# Side-chain swaps in a nanobody against a hemerythrin-like protein

The target is a hemerythrin-like domain-containing protein from Magnetococcus.

Target sequence: MNLTMVELGVPFMDAQHQAFVDRLTELADKPEAELLAAFPTLVSELESHFAQEEELMASCGFGAIGEHTGEHKRLLSECAMLSRFAKRGGAPAIIRFMQSELPRWFHTHLETMDAALAVHAQR

Starting nanobody, numbered sequentially along the chain: QVQLQESGGGLVQAGGSLRLSCAASGTNGIIYLSGWYRQAPGKERELVASILSSGSTTYADSVKGRFTISRDNAKNTVYLQMNSLKPEDTAVYYCAVGIVVDINSDDDDFYWGQGTQVTVSS

In silico complex, binder last:
């Protein structure tokens, strides 16, 4: 999976987006056990990143804060539900999610919602 | 008390299609994860396709573009449409569901169907 990163012009977003892309790229070549073991850390990184974006949205009066925050919560809720089944036969689904759905989600979110936030924040 | 009833397996010629069904009953909980796994003789059970309560799907690379997982929430049923079948798809296919009864507790469980044989002849 090759994940393309687009710089948006907001330093912390660009830095954290690049770090996330680098992380996913590193994991793509690892054994599935290492992918699974990394999942909690990846989720924690997303939580921290989302919290900083949400602070930015509040500070600059971003009009679509509800929609953007809602999408963050929706993804984190999916991750939490997947995690509940990690030791009960759900591990392969987590691995597939990390390999395909999560990179796809990230790419779309960055190019749509994060891009809109970045434009607004730079006014 | 959760019961999974699988159907739709059988013998099919290469290039053919089958549709597997898995109906879940006997639970008050929410199905957050449904999937189809398969196990060929002498091999480990592998995930073929999964679907989350959100509708998000994943597929094994070997079946992408040929298999489609879907769900009917009103019937608590998950489906696997298998097209362009190949002899290497021959396996016992298992339905599996992850159920959450109370989001604030760990009263969750993961349930497996009995398995249905799919045999693809050349």
């Amino acid at each position: 999976m090759n994940l393309t990163m687009v710089e948006l012009g907001v330093p912390f977003m660009d830095a954290q987006h690049q770090a996330f892309v680098d992380r996913l790229t590193e994991l793509a070549d690892k054994p599935e056990a290492e992918l699974l073991a990394a999942f909690p850390t990846l989720v924690s990184e997303l939580e921290s990143h989302f919290a900083q974006e949400e602070e930015l949205m509040a500070s600059c009066g971003f009009g679509a804060i509800g929609e953007h925050t809602g999408e963050h919560k929706r993804l984190l809720s999916e991750c939490a539900m997947l995690s509940r089944f990690a030791k009960r036969g759900g591990a392969p689904a987590i691995i597939r999610f990390m390999q395909s759905e999560l990179p796809r989600w990230f790419h779309t979110h960055l190019e749509t919602m994060d891009a809109a936030l970045a434009v607004h924040a730079q006014r | 008390q959760v019961q999974l009833q699988e159907s739709g397996g059988g013998l099919v010629q290469a290039g053919g299609s089958l549709r597997l069904s898995c109906a879940a009953s006997g639970t008050n909980g929410i199905i957050y994860l449904s999937g189809w796994y398969r196990q060929a003789p002498g091999k480990e059970r592998e995930l073929v396709a999964s679907i989350l309560s959100s509708g998000s799907t994943t597929y094994a690379d070997s079946v992408k573009g040929r298999f489609t997982i879907s769900r009917d929430n009103a019937k608590n049923t998950v489906y696997l449409q298998m097209n362009s079948l190949k002899p290497e798809d021959t396996a016992v296919y298992y339905c599996a569901v992850g159920i959450v009864v109370d989001i604030n507790s760990d009263d969750d469980d993961f349930y497996w169907g009995q398995g249905t044989q799919v045999t693809v002849s050349s």

All structures and binding outcomes here are computed, and none is measured.

## V100Y

The binder's V100, in CDR3, rests against target R84 and F85. What is the expected effect of a tyrosine here?

It is expected to diminish binding relative to the starting design. No reliable pose emerges, possibly because the ring is too bulky for the space valine fills.

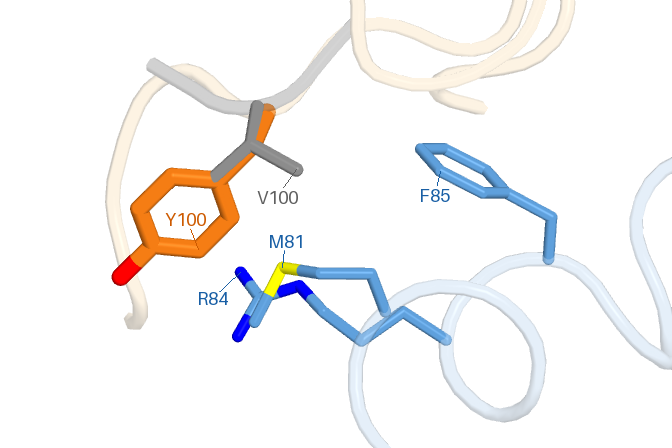
V100Y near target M81, R84 and F85, with the old side chain gray, the new one orange and target residues blue. These views use one predicted model apiece and draw its polar contacts as dashes; the text goes by what most predictions agree on, which may be fewer bonds.

## F110D

F110 in CDR3 lies against target F85, R88 and G89. Does aspartate improve binding, or is it a liability?

It is a predicted liability, and the binder's placement becomes uncertain. A small, charged group probably cannot replace the ring's broad nonpolar contact.

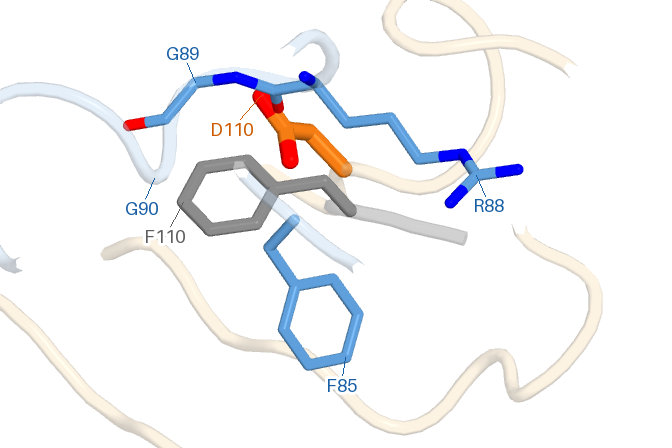
F110D with target F85, R88, G89 and G90.

## S56W

S56 in CDR2 hydrogen-bonds to target E78. What is the binding consequence of tryptophan?

Predicted binding is enhanced, and this becomes the running best. W56 touches target L75, E78, F97, E101 and W105, while binder Y59 gains a backbone hydrogen bond to target R96. Covering this partly hydrophobic patch likely outweighs the lost serine bond.

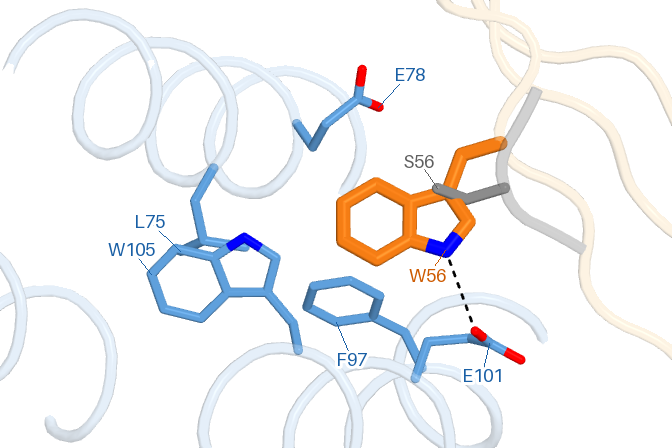
S56W with target L75, E78, F97, E101 and W105.

## G98Y

G98 in CDR3 only grazes target F85. How is tyrosine expected to affect binding?

It is expected to diminish binding sharply, and no dependable complex is modelled. Glycine has no side chain, so there may be no room for a ring here.

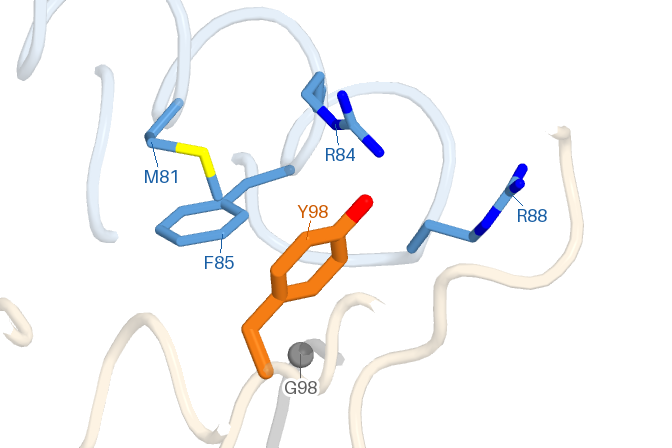
G98Y with target M81, R84, F85 and R88.

## S105D

S105 in CDR3 makes a backbone hydrogen bond to target R84. Is aspartate an improvement or a liability?

Neither: it is predicted to be about neutral and is not kept. The bond persists, plausibly because it does not depend on the side chain, and no salt bridge appears.

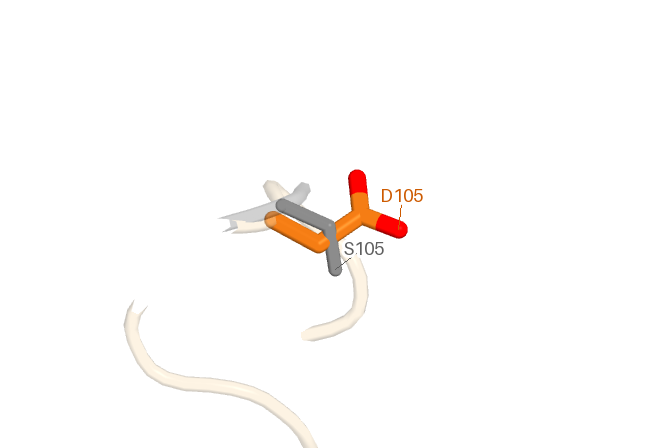
S105D, with no target residue close enough to draw.

## D109Y

D109 in CDR3 brushes target F85 and R88. What does tyrosine mean for binding?

Computed binding is essentially unaltered, so D109 stays. The tyrosine only skims target F85, and binder D108 gains contact with target R84. Position 109 seems too peripheral to matter much.

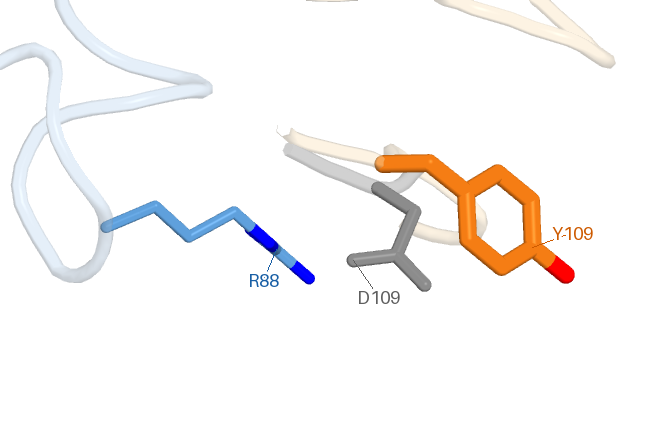
D109Y with target R88.

## D108L

D108 in CDR3 forms a salt bridge with target R84 and a backbone hydrogen bond to target R88. What effect should leucine have?

It is expected to weaken binding, and the pose is unresolved. Leucine cannot pair with arginine, so losing the negative charge beside this basic patch is the likely cost.

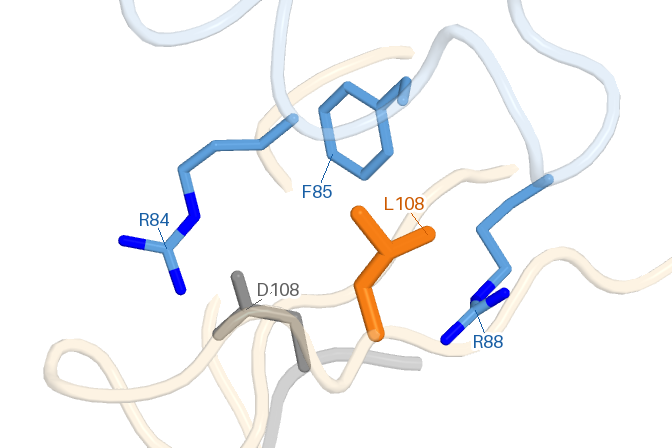
D108L with target R84, F85 and R88.

## L52K

L52 in CDR2 sits against target E78 and L82. Does lysine help binding or hurt it?

It is predicted to hurt, leaving no trustworthy pose. Lysine could in principle pair with target E78, but burying a charge beside target L82 probably costs more than that would return.

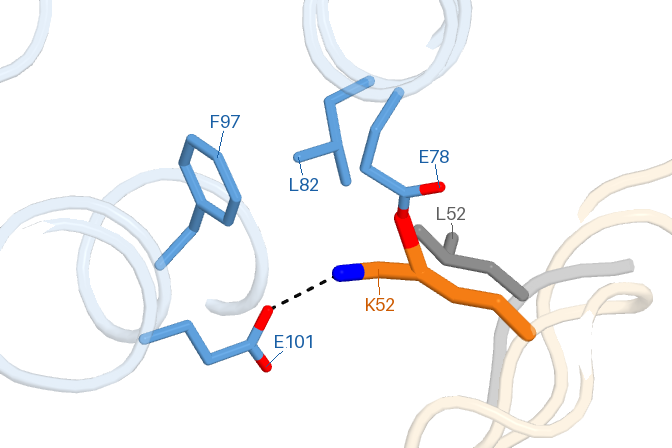
L52K with target E78, L82, F97 and E101.

## W56H

The binder's W56 covers target L75, E78, F97, E101 and W105. What follows for binding with histidine in its place?

Predicted binding is reduced, with no clear docking arrangement. A smaller, more polar ring presumably covers the hydrophobic residues less well.

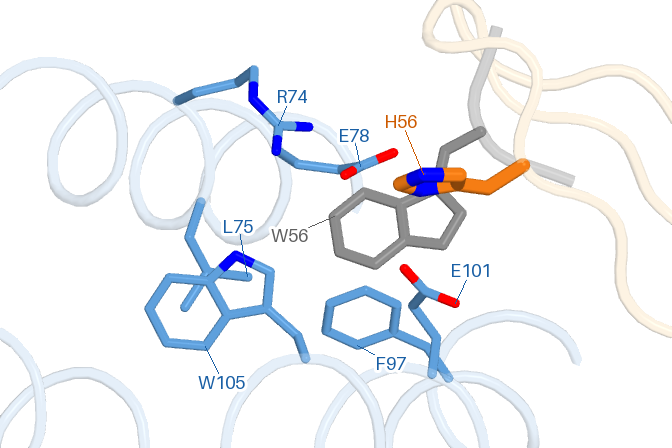
W56H with target R74, L75, E78, F97, E101 and W105.

## L52R + I103V + D109L + F110N

In CDR2, L52 contacts target E78 and L82. In CDR3, I103 has a backbone hydrogen bond to target R84, D109 grazes target F85 and R88, and F110 lies against target F85, R88 and G89. What is the expected effect of these swaps together?

They are expected to diminish binding greatly, and no reliable pose is found. Making positions 52 and 110 polar is a plausible cause, echoing L52K and F110D, but no swap is isolated.

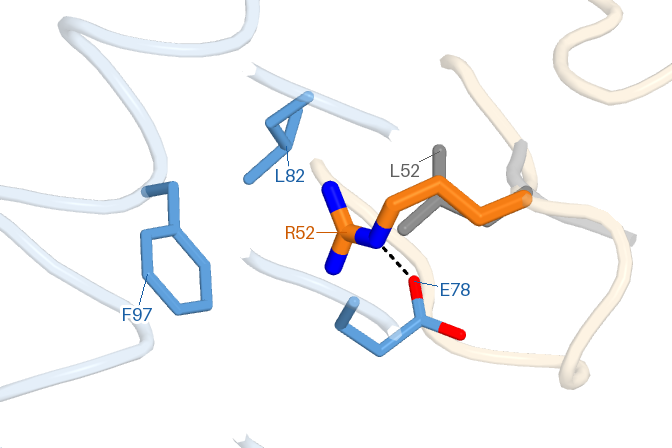
L52R with target E78, L82 and F97.

## W56I

The binder's W56 spans target L75, E78, F97, E101 and W105. Does isoleucine improve binding, or is it a liability?

Neither: the prediction is about level, and W56 stays. I56 contacts only target E101, and the pose shifts. Binder Y37 moves its hydrogen bond from the backbone of target G89 to that of R88, while binder L47 leaves target P92 and A93 for F85. These new framework contacts may offset the smaller footprint.

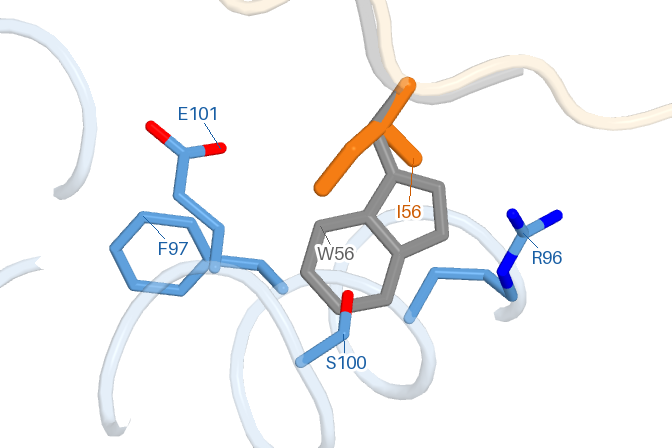
W56I with target R96, F97, S100 and E101, the old binder laid onto the new pose.

## V100I

V100 in CDR3 meets target R84 and F85. What is the binding consequence of isoleucine?

Modelled binding is enhanced, and V100I joins S56W in the running best. I100 keeps both contacts and reaches target M81, although binder W56 loses touch with target E78. One extra carbon seems to fill space that cannot accommodate tyrosine.

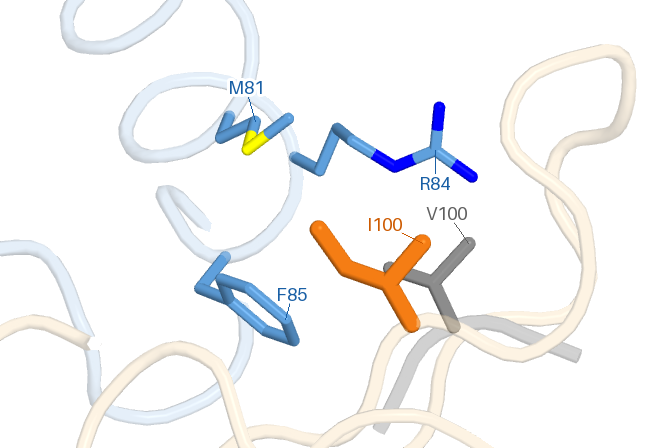
V100I with target M81, R84 and F85.

## I30N

I30 in CDR1 has no consistent contact with the target. What is asparagine expected to do to binding?

It is expected to diminish it. N30 makes no lasting contact either, and binder L52 gains one with target E78. The contacts do not explain the decline.

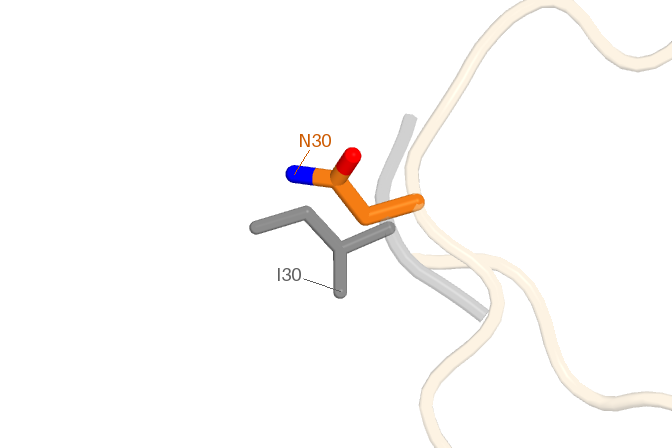
I30N, with no target residue near enough to show.

## N28I

N28 in CDR1 also lacks a stable target contact. Is isoleucine an asset or a liability?

It is a predicted liability. I28 finds no steady partner, while binder W56 regains target E78. Again, the contacts offer no explanation.

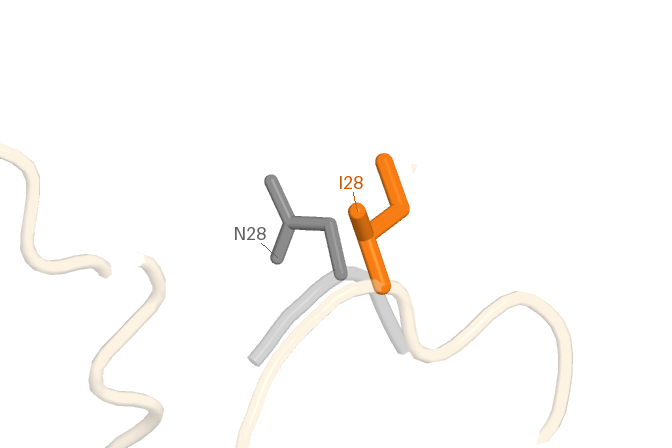
N28I, with no target residue within drawing range.

## S50R + S54A + D106L + F110V

In CDR2, S50 skims target A93 and S54 hydrogen-bonds to target E78. In CDR3, D106 brushes target R88, and F110 rests on target F85, R88 and G89. What do these swaps mean for binding?

Predicted binding is greatly reduced, without a credible pose. Crowding by arginine, a lost hydrogen bond and a missing aromatic ring could each contribute, but their effects cannot be separated.

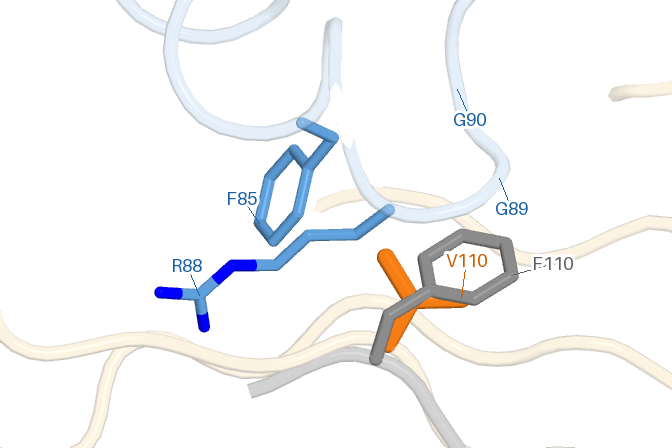
F110V laid onto the earlier pose, with target F85, R88, G89 and G90.

## L52Y + Y59F + G98L + D109F

In CDR2, L52 contacts target L82 and Y59 grazes target R96. In CDR3, G98 and D109 lightly touch target F85, with D109 also brushing target R88. What effect is expected from this combination?

Binding is expected to fall steeply, and the binder cannot be placed with confidence. Added bulk at 98 would fit the G98Y result, though the other swaps may share the blame.

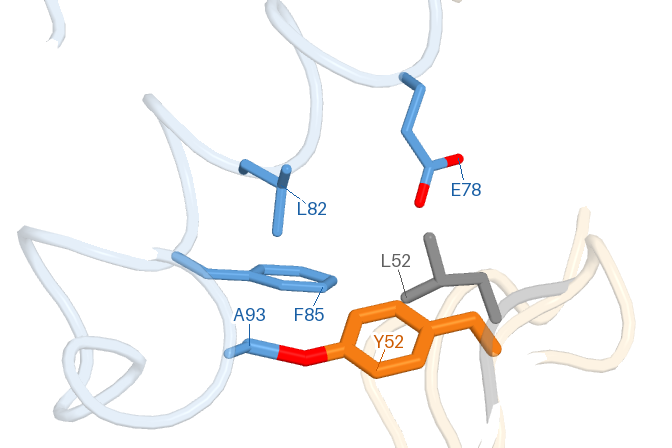
L52Y with target E78, L82, F85 and A93.

## Y59L

Y59 in CDR2 makes only slight contact with target R96. Does leucine improve binding, or is it a liability?

It is a computed liability, so the running best stands. L59 makes a backbone hydrogen bond to target R96, which does not account for the loss.

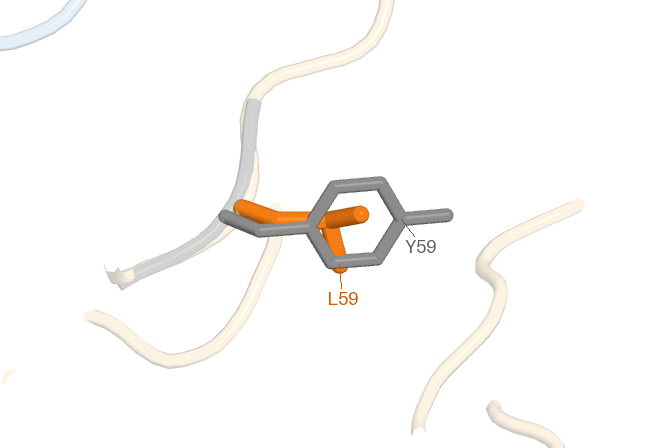
Y59L, with no target residue close enough to draw.

## T58D + Y59L + I103L + D106G

In CDR2, T58 lies against target R96, which binder Y59 grazes. In CDR3, I103 has a backbone hydrogen bond to target R84, and D106 brushes target R88. What is the binding consequence of these swaps?

Predicted binding is greatly enhanced, and this becomes the running best. In a shifted pose, D58 contacts target A93 and forms a salt bridge with target R96, to which L59 makes a backbone hydrogen bond. L103 merely grazes target R84, and G106 skims target R84 and K87. Binder L52 and W56 regain target E78 and E101, respectively. The new charge pair is a plausible contributor, but T58D is never tried alone. Y59L is unfavorable by itself, so its partners appear to offset or alter its effect.

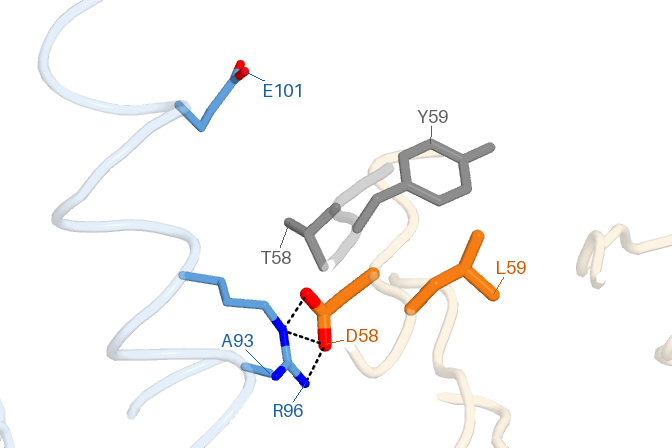
T58D + Y59L with target A93, R96 and E101.

## S56W + T58D + Y59L + V100I + I103L + D106G

The best design overall carries these six swaps and is predicted to bind far better than the start, with a confidently modelled interface.

Final sequence: QVQLQESGGGLVQAGGSLRLSCAASGTNGIIYLSGWYRQAPGKERELVASILSSGWTDLADSVKGRFTISRDNAKNTVYLQMNSLKPEDTAVYYCAVGIIVDLNSGDDDFYWGQGTQVTVSS

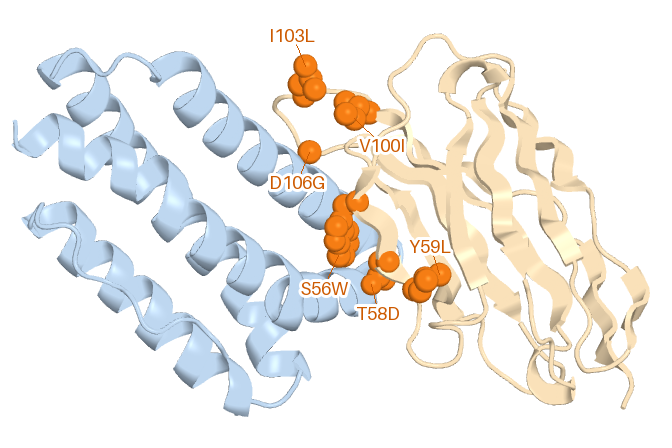
The whole final complex, with the target pale blue, the binder pale orange and side chains that differ from the start as orange spheres.

## What this target wants from a binder

In CDR2, the predictions favor nonpolar packing flanked by polar partners. Binder L52 sits against target E78, M81 and L82, and binder W56 covers target F97 and E101. Isoleucine at 56 does about as well in a shifted pose, while serine and histidine do worse. Binder S54 hydrogen-bonds to target E78, and binder D58 pairs with target R96, although support for D58 comes only from a combined trial.

In CDR3, they favor a medium, branched hydrophobic residue at 100, an acid at 108 and phenylalanine at 110. In the final model, binder I100 and the backbone hydrogen bond from D102 engage target R84, while binder D108 and F110 engage target R88. Binder L33, L47 and S50 gather around target F85.

The predictions disfavor bulk at binder position 98, tyrosine at 100, a positive charge at 52, aspartate at 110 and loss of the acid at 108. The single swaps at 105 and 109 change little, but those at 28 and 30 lower predicted binding, so a residue without steady target contact is not necessarily free to change.